The binder covers a mostly helical patch of a bacterial DUF2441 domain-containing protein, where glutamates sit among leucines and tyrosines, next to a proline-containing loop. It is a nanobody, and all three of its binding loops (CDR1, CDR2 and CDR3) reach this surface.

Target sequence: MFAYHVITDKPIQLGKQMIFDKTHHNGVYKRVYDKIEIVNDIYKNPTKYNSDSLEYSVMVALRELALEEVRLEKYPAYPSRMSCLYVSKTLKEADDWGKYFAEIGRPTYSIAKLEIKGSCFVL

Starting nanobody: QVQLVESGGGLVQPGGSLRLSCAASRSISNLYYMGWYRQAPGKERESVASHGILGRTNYADSVKGRFTISRDNAKNTVYLQMNSLKPEDTAVYYCTTAKVFSNTRSWGQGTQVTVSS

The two are predicted to dock like this:
Amino acid sequence: MFAYHVITDKPIQLGKQMIFDKTHHNGVYKRVYDKIEIVNDIYKNPTKYNSDSLEYSVMVALRELALEEVRLEKYPAYPSRMSCLYVSKTLKEADDWGKYFAEIGRPTYSIAKLEIKGSCFVL
Amino acid sequence: QVQLVESGGGLVQPGGSLRLSCAASRSISNLYYMGWYRQAPGKERESVASHGILGRTNYADSVKGRFTISRDNAKNTVYLQMNSLKPEDTAVYYCTTAKVFSNTRSWGQGTQVTVSS
């Protein structure tokens, strides 16, 4: 199966295999993983924290862990947001995403055509 | 990979109680989703109860108020306390787990619960 991926930062090497599984995570994983303990403490002791002063990385982790809990409960066939690569089925969809990323602060992008070997899910 | 072994199933009269246990082969923590599913003959496997990675418990409407999930991380064990059992609760009950951000789940072999007069 072929799909399209928007590249906004670093170029990828043509022909290189990209692997995502329990040991190969996307670039957000480490930031969220490093905040799991503080997020759990927020849930246990919410009065200890002021939501207006939470560090941005903690806010991201709150969102991602809440989404992961819903996924594990209600959508177990869906891949983890940390253990997948986001792709578009068509070049037009990828280009639309690339323009959006440029609009919000990523001024350049390119689109890679990828051969997918593994599970692919519509979000 | 986590191996799961269920126990505590059996035959019980309507209105009775059972406590299911699910022993994990390795240390589990709040990084692991833990759940109970069941499958009656000719039906699809359905979620019964879960204990999420953020400490939230969830229950199917049909068991809410009667079943309670709990976990003991020190014993690597998850429990399902089943009270006020009905014939409709008859099924094979399966324990399941997934580590946070994992795309794979582990399942136990199942334990039979039969509610009959």
């Amino acid at each position: 199966m072929f799909a399209y991926h928007v590249i906004t930062d670093k170029p990828i090497q043509l022909g290189k295999q990209m692997i995502f599984d329990k040991t190969h995570h996307n670039g957000v994983y480490k930031r969220v993983y490093d905040k799991i303990e503080i997020v759990n403490d927020i849930y246990k002791n919410p009065t200890k924290y002021n939501s207006d002063s939470l560090e941005y990385s903690v806010m991201v982790a709150l969102r991602e862990l809440a989404l992961e809990e819903v996924r594990l409960e209600k959508y177990p066939a869906y891949p983890s947001r940390m253990s997948c690569l986001y792709v578009s089925k068509t070049l037009k969809e990828a280009d639309d995403w690339g323009k959006y990323f440029a609009e919000i602060g990523r001024p350049t992008y390119s689109i890679a055509k990828l051969e997918i070997k593994g599970s692919c899910f519509v979000l | 990979q986590v191996q799961l072994v269920e126990s505590g199933g059996g035959l019980v009269q309507p209105g009775g109680s059972l406590r299911l246990s699910c022993a994990a082969s390795r240390s589990i923590s709040n990084l692991y989703y833990m759940g109970w599913y069941r499958q009656a003959p000719g039906k699809e496997r359905e979620s019964v109860a879960s204990h999420g990675i953020l400490g939230r418990t969830n229950y199917a409407d049909s068991v809410k108020g009667r079943f309670t999930i709990s976990r003991d991380n020190a014993k690597n064990t998850v429990y399902l306390q089943m009270n006020s059992l009905k014939p409709e609760d008859t099924a094979v009950y399966y324990c399941t787990t997934a580590k946070v951000f994992s795309n794979t789940r582990s399942w136990g072999q199942g334990t039979q619960v039969t509610v009959s007069s």

Residues are numbered sequentially along each chain, with no antibody numbering scheme. All structures here are computed, so every effect on binding is a prediction rather than a measurement.

At the start, binder L31 rests on target I36, and binder Y33 lies against target L72 and E73. The binder's I53 and L54 flank target E69 and hydrogen-bond to it through their backbone, while its F101 nestles among target Y29, V32, L65, E68 and M82. Each candidate applies a few swaps to the baseline, the best design so far.

## Candidate 1

Y33R/A98I is inferior to the starting design by the score. Binder Y33 had offered a ring to target L72 and a hydrogen bond to target E73, while binder A98 only grazed that leucine. The variant cannot be placed reliably, so what the new side chains do is unknown. The baseline stays.

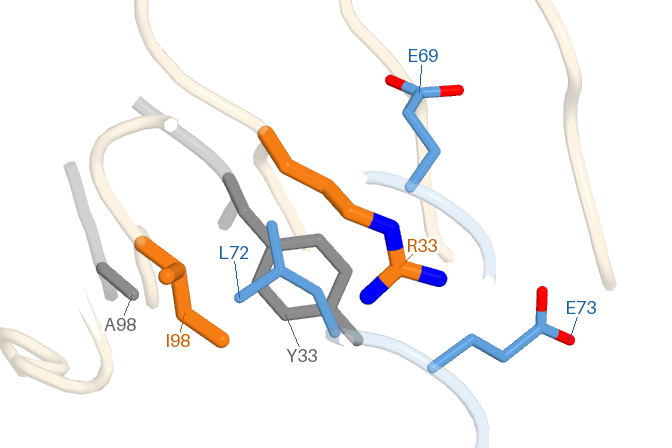
Y33R and A98I near target E69, L72 and E73, with old side chains gray, new ones orange and target residues blue. Each close-up shows one of several predicted models, with close polar atoms joined by dashes; some don't hold up in repeat predictions, and the text doesn't count them.

## Candidate 2

With L31D/Y33R/A98I, predicted affinity increases. Binder position 31 trades a nonpolar contact with target I36 for packing and a hydrogen bond with target Y33, whose hydroxyl is a natural partner for aspartate. Binder R33 lies along target L72 and E73, and the larger I98 reaches that leucine too. Binder N30 gains a hydrogen bond to target E37, though binder S50 and N103 lose their bonds to target E73 and S80.

Only L31D separates this from candidate 1, so it makes the difference in this setting. All three swaps enter the baseline.

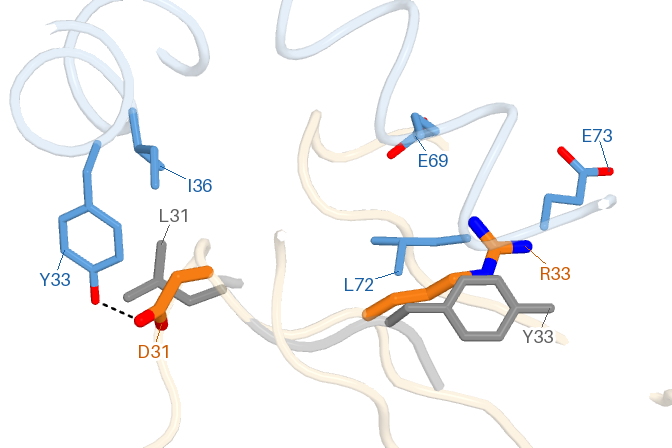
Y33R and L31D with target Y33, I36, E69, L72 and E73.

## Candidate 3

N30R/G52K/L54F/K99V is predicted to destabilize the complex greatly. In the baseline, binder N30 bonds to target E37, binder K99 leans on target Y33, and binder L54 fits among target Y43, L65, A66 and E69. Two larger side chains may crowd CDR2, but no dependable binding geometry emerges to show it.

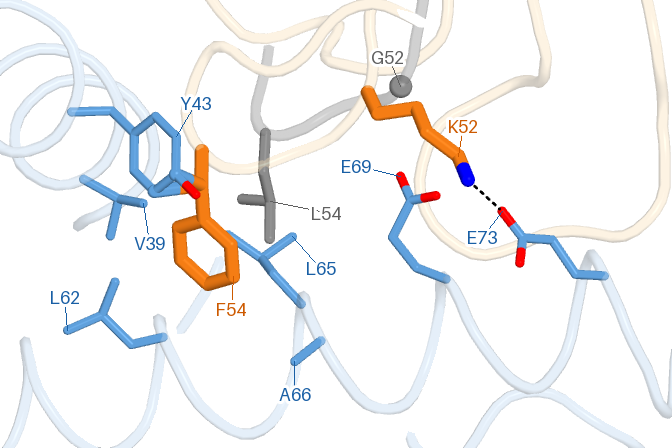
L54F and G52K beside target Y43, L65, A66 and E69.

## Candidate 4

For R33L/I53W/V100K/F101E, predicted affinity decreases sharply. Binder V100 and F101 had both pressed against target Y33 and E68. A glutamate at 101 would give up aromatic packing and bring negative charge toward target E68. That is a plausible cost, although the variant's placement is uncertain and the other swaps also alter contacting residues.

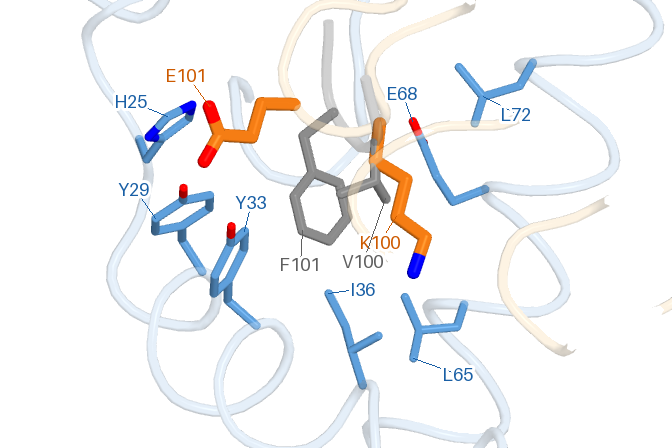
F101E and V100K, laid onto the earlier design's pose, near target Y29, Y33, L65 and E68.

## Candidate 5

D31Y/I98T/N103I is far inferior by the score. It replaces the aspartate that bonds to target Y33, the isoleucine that covers target L72, and the asparagine that bonds to the backbone of target P76 and Y78. An isoleucine side chain cannot make those backbone bonds, but without a trustworthy model of the complex the cause stays open.

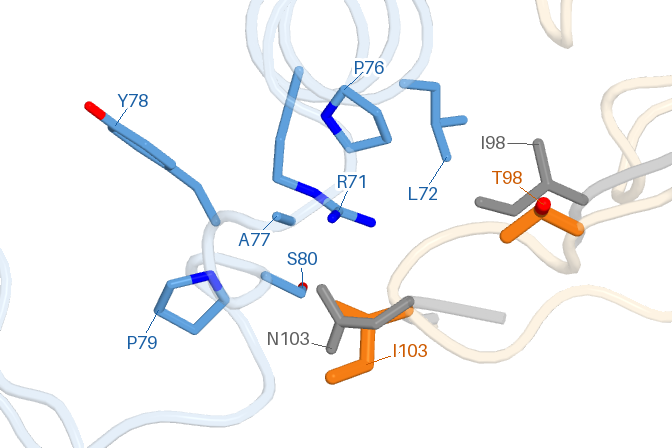
N103I and I98T by target L72, P76, A77 and Y78.

## Candidate 6

N30Y/I53W brings a large decrease in predicted affinity. Binder N30 had fitted against target E37 and N40, and binder I53 against target E68, E69 and L72. Aromatic rings may be too bulky for these spots, though the model settles on no clear arrangement. Candidate 2 remains the baseline.

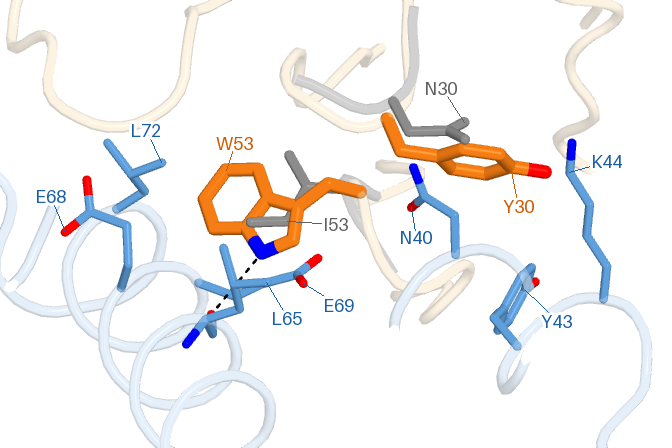
I53W and N30Y with target N40, E68, E69 and L72.

## Candidate 7

V100A/S102E is predicted to stabilize the complex. Valine had packed against target Y33 and E68, whereas alanine only brushes target E68 and L72. Binder E102 keeps the backbone hydrogen bond that serine made to target R71.

The gains appear elsewhere: binder G55 bonds to target N40, and binder R105 to the backbone of target L72 and E73, while binder R56 loses a salt bridge to target E73. The loops may be settling differently, but neither swap can be credited alone. Both are carried forward.

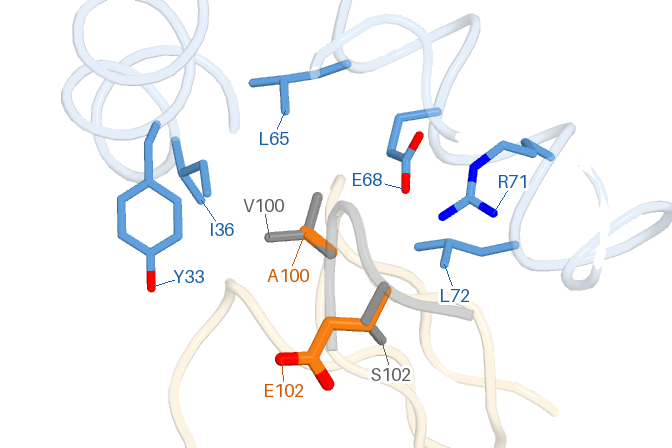
S102E and V100A near target Y33, E68, R71 and L72.

## Candidate 8

Predicted affinity decreases with N30D/R33Y/R56S. Binder D30 leaves target E37 and N40 for a salt bridge with target K44, as its charge would suggest. Tyrosine at binder 33 regains a hydrogen bond to target E73 but forfeits arginine's salt bridge to target E69. Binder S56 bonds to that same E69, where arginine had rested on target Y43. The new polar contacts apparently do not repay the losses.

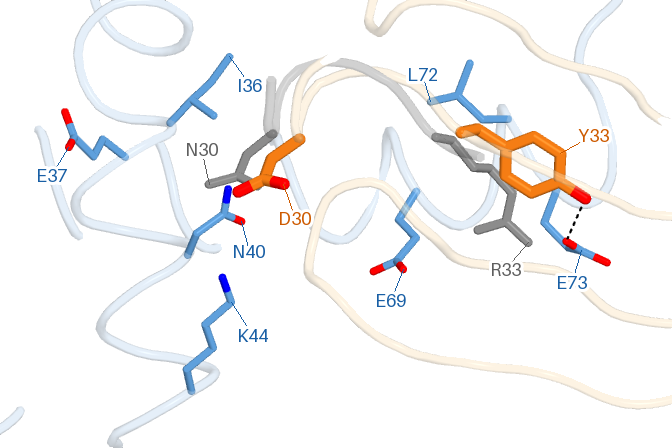
R33Y and N30D with target E37, N40, K44, E69 and E73.

## Candidate 9

G52D/N103T is predicted to destabilize the complex strongly. Glycine had scarcely met target E69, and aspartate now presses a like charge against it. Threonine touches target A77 but lacks asparagine's bonds to the backbone of target P76 and Y78. Binder N30 also loses hold of target E37 and N40. Any of these could contribute, and the baseline is unchanged.

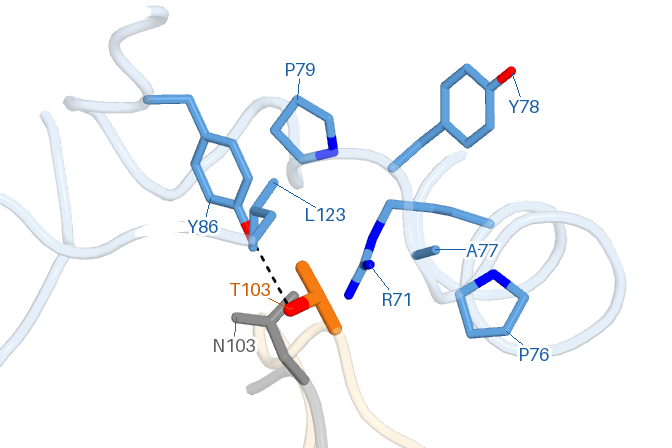
N103T beside target P76, A77, Y78 and P79.

## Candidate 10

By the score, G52R/G55S is far inferior. Binder G52 sits close to target E69, and the backbone of binder G55 bonds to target N40. Arginine might seem a good match for the glutamate, yet the variant finds no convincing position. Losing both glycines may restrict the shape of CDR2.

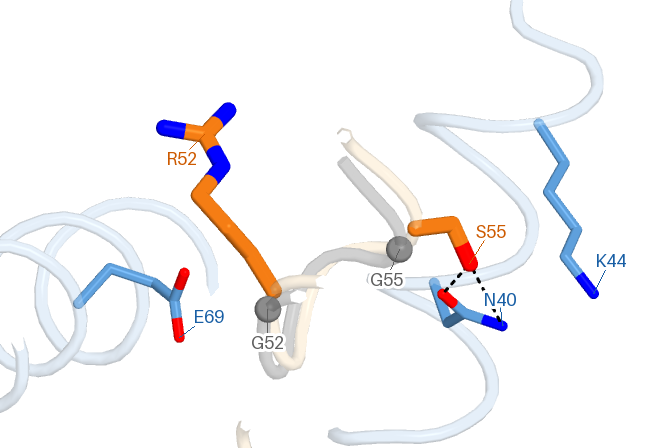
G55S and G52R near target N40, K44 and E69.

## Candidate 11

D31W/R33F/I53V/F101W decreases predicted affinity steeply. The rings at binder 31 and 33 still touch the target, but the hydrogen bond to its Y33 and the salt bridge to its E69 are gone. The shorter V53 loses packing on target E68, E69 and L72, while binder W101 gains target L65 and gives up target Y33 and S80. Binder N30 disengages too. Extra aromatic surface seems a poor substitute for these contacts.

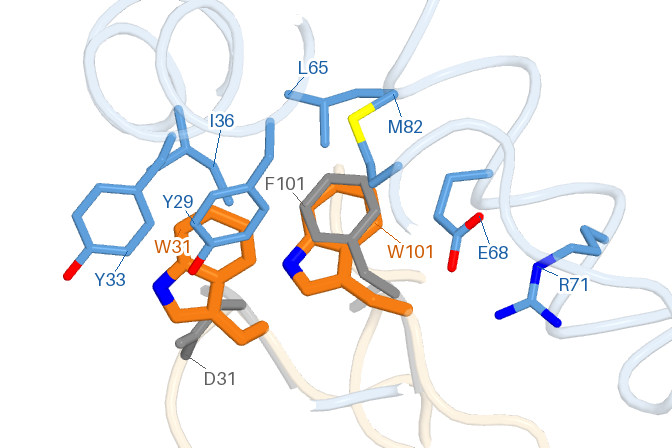
F101W and D31W among target Y29, Y33, I36, L65 and M82.

## Candidate 12

I53L/L54Q/N103F is predicted to destabilize the complex severely. Binder I53 and L54 had covered the target helix from L65 to L72, and these swaps reshape one and make the other polar. Phenylalanine at binder 103 cannot reproduce asparagine's side-chain hydrogen bonds. The modelled complex is too uncertain to separate these effects, and candidate 7 stays as the baseline.

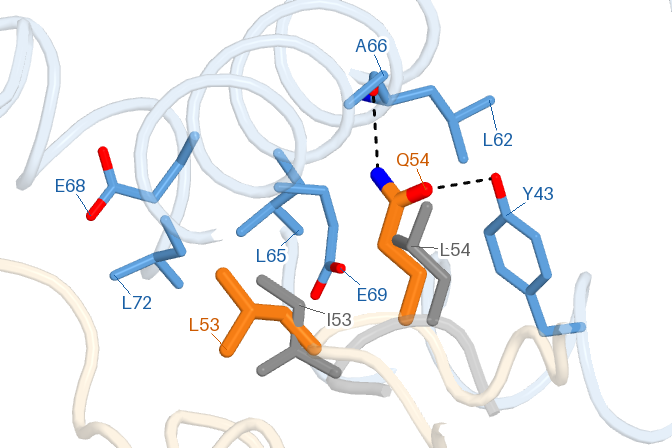
I53L and L54Q against target Y43, L65, A66, E69 and L72.

## Candidate 13

G52D/N103T/T104E/R105P is superior by the score. As in candidate 9, binder D52 sits against the like-charged target E69, and binder T103 touches target A77. Position 104 has no lasting target contact before or after, and proline drops arginine's bonds to the backbone of target L72 and E73. Binder R33 and F101 gain packing on target E69 and L65 respectively, while binder L54 loses its backbone bond to target E69.

Adding T104E/R105P thus reverses the result of candidate 9. Direct contacts do not explain why, though proline may help set the shape of CDR3. All four swaps join the baseline.

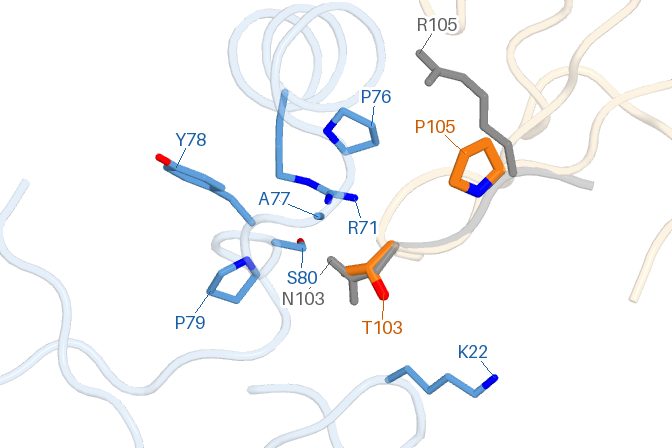
N103T and R105P with target R71, L72, P76 and A77.

## Candidate 14

With D31L/D52G/E102S, three returns to starting residues, predicted affinity decreases greatly. Binder L31 touches target Y33 and I36 but cannot make aspartate's hydrogen bond, and binder N30 loses target E37. Binder S102 keeps the backbone bond to target R71. Glycine removes the like charge beside target E69, but also the packing there, so any relief appears outweighed.

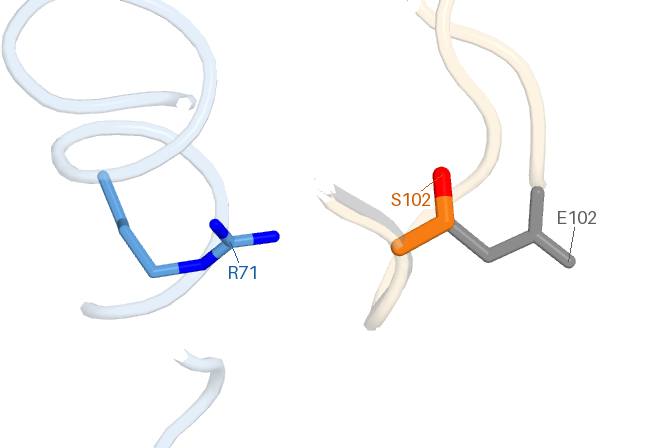
E102S next to target R71.

## Candidate 15

D31L/R33Y/D52G is inferior by the score, and by a wide margin. The hydrogen bond to target Y33 and the salt bridge to target E69 vanish, as do backbone bonds from binder I53 and G55 to target N40. Gains, including bonds from binder Y33 and S50 to target E73, do not appear to compensate. Candidate 14 shares D31L/D52G, which casts suspicion on that pair without separating its members.

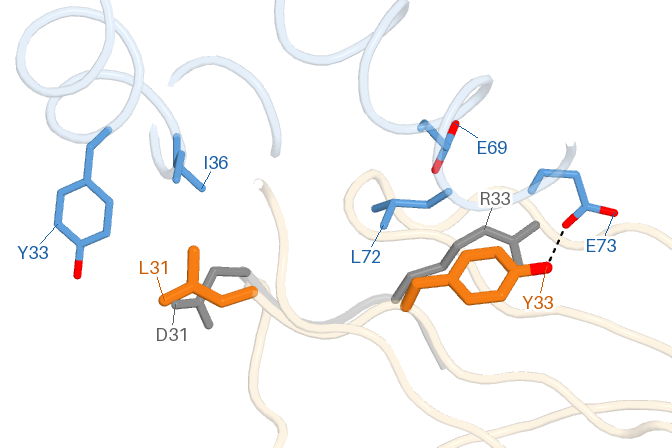
R33Y and D31L near target Y33, I36, E69 and E73.

## Candidate 16

N30H/I53Q/I98T/F101Y is predicted to destabilize the complex greatly. Binder I53 and I98 had both leaned on target L72, and binder F101 was surrounded by target residues including V32, L65 and M82. Polar groups may be costly to bury in these places, though no reliable placement shows where they end up. The swaps are not kept.

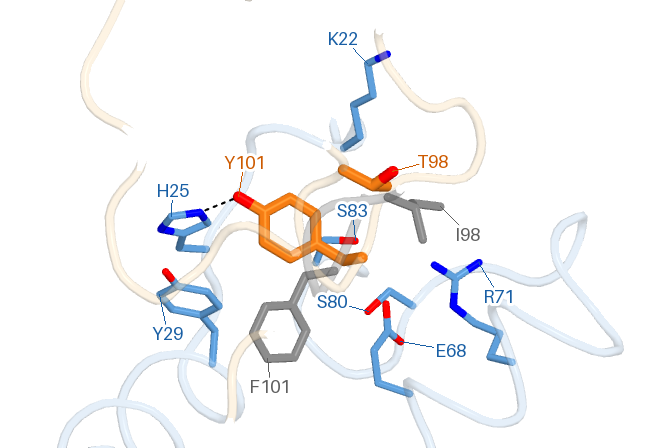
F101Y and I98T with target Y29, E68, R71 and S80.

## What the predictions favor

The best design overall is candidate 13, which carries L31D/Y33R/G52D/A98I/V100A/S102E/N103T/T104E/R105P. It is far superior to the start by the score, and its interface is predicted with moderate confidence.

Final nanobody: QVQLVESGGGLVQPGGSLRLSCAASRSISNDYRMGWYRQAPGKERESVASHDILGRTNYADSVKGRFTISRDNAKNTVYLQMNSLKPEDTAVYYCTTIKAFETEPSWGQGTQVTVSS

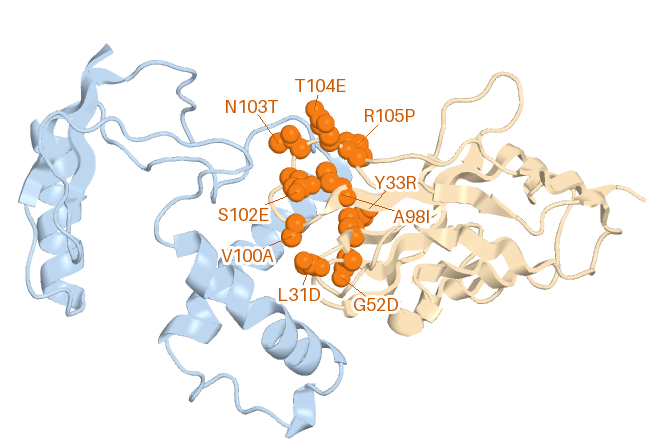
The whole final complex, with the target pale blue, the binder pale orange and side chains that differ from the start as orange spheres.

The predictions favor a binder with a nonpolar core: F101 in the site around target Y29, V32, L65 and M82, I53 and I98 on target L72, and L54 against target Y43 and L65. Around it they favor specific polar pairs, with binder N30 meeting target E37, binder D31 meeting target Y33, and binder R33 meeting target E69. Of these, only D31 has its benefit isolated by a comparison.

Backbone bonds from binder G55 to target N40 and from binder E102 to target R71 add to this network. The binder's D52 and T103 are favored only alongside E104 and P105, a reminder that residues outside the contact surface can matter.

The predictions argue against large rings at binder 30, 31 or 53, polar replacements in the core, and long positive side chains at binder 52. Those swaps always came with others, so each warning is an inference from combinations.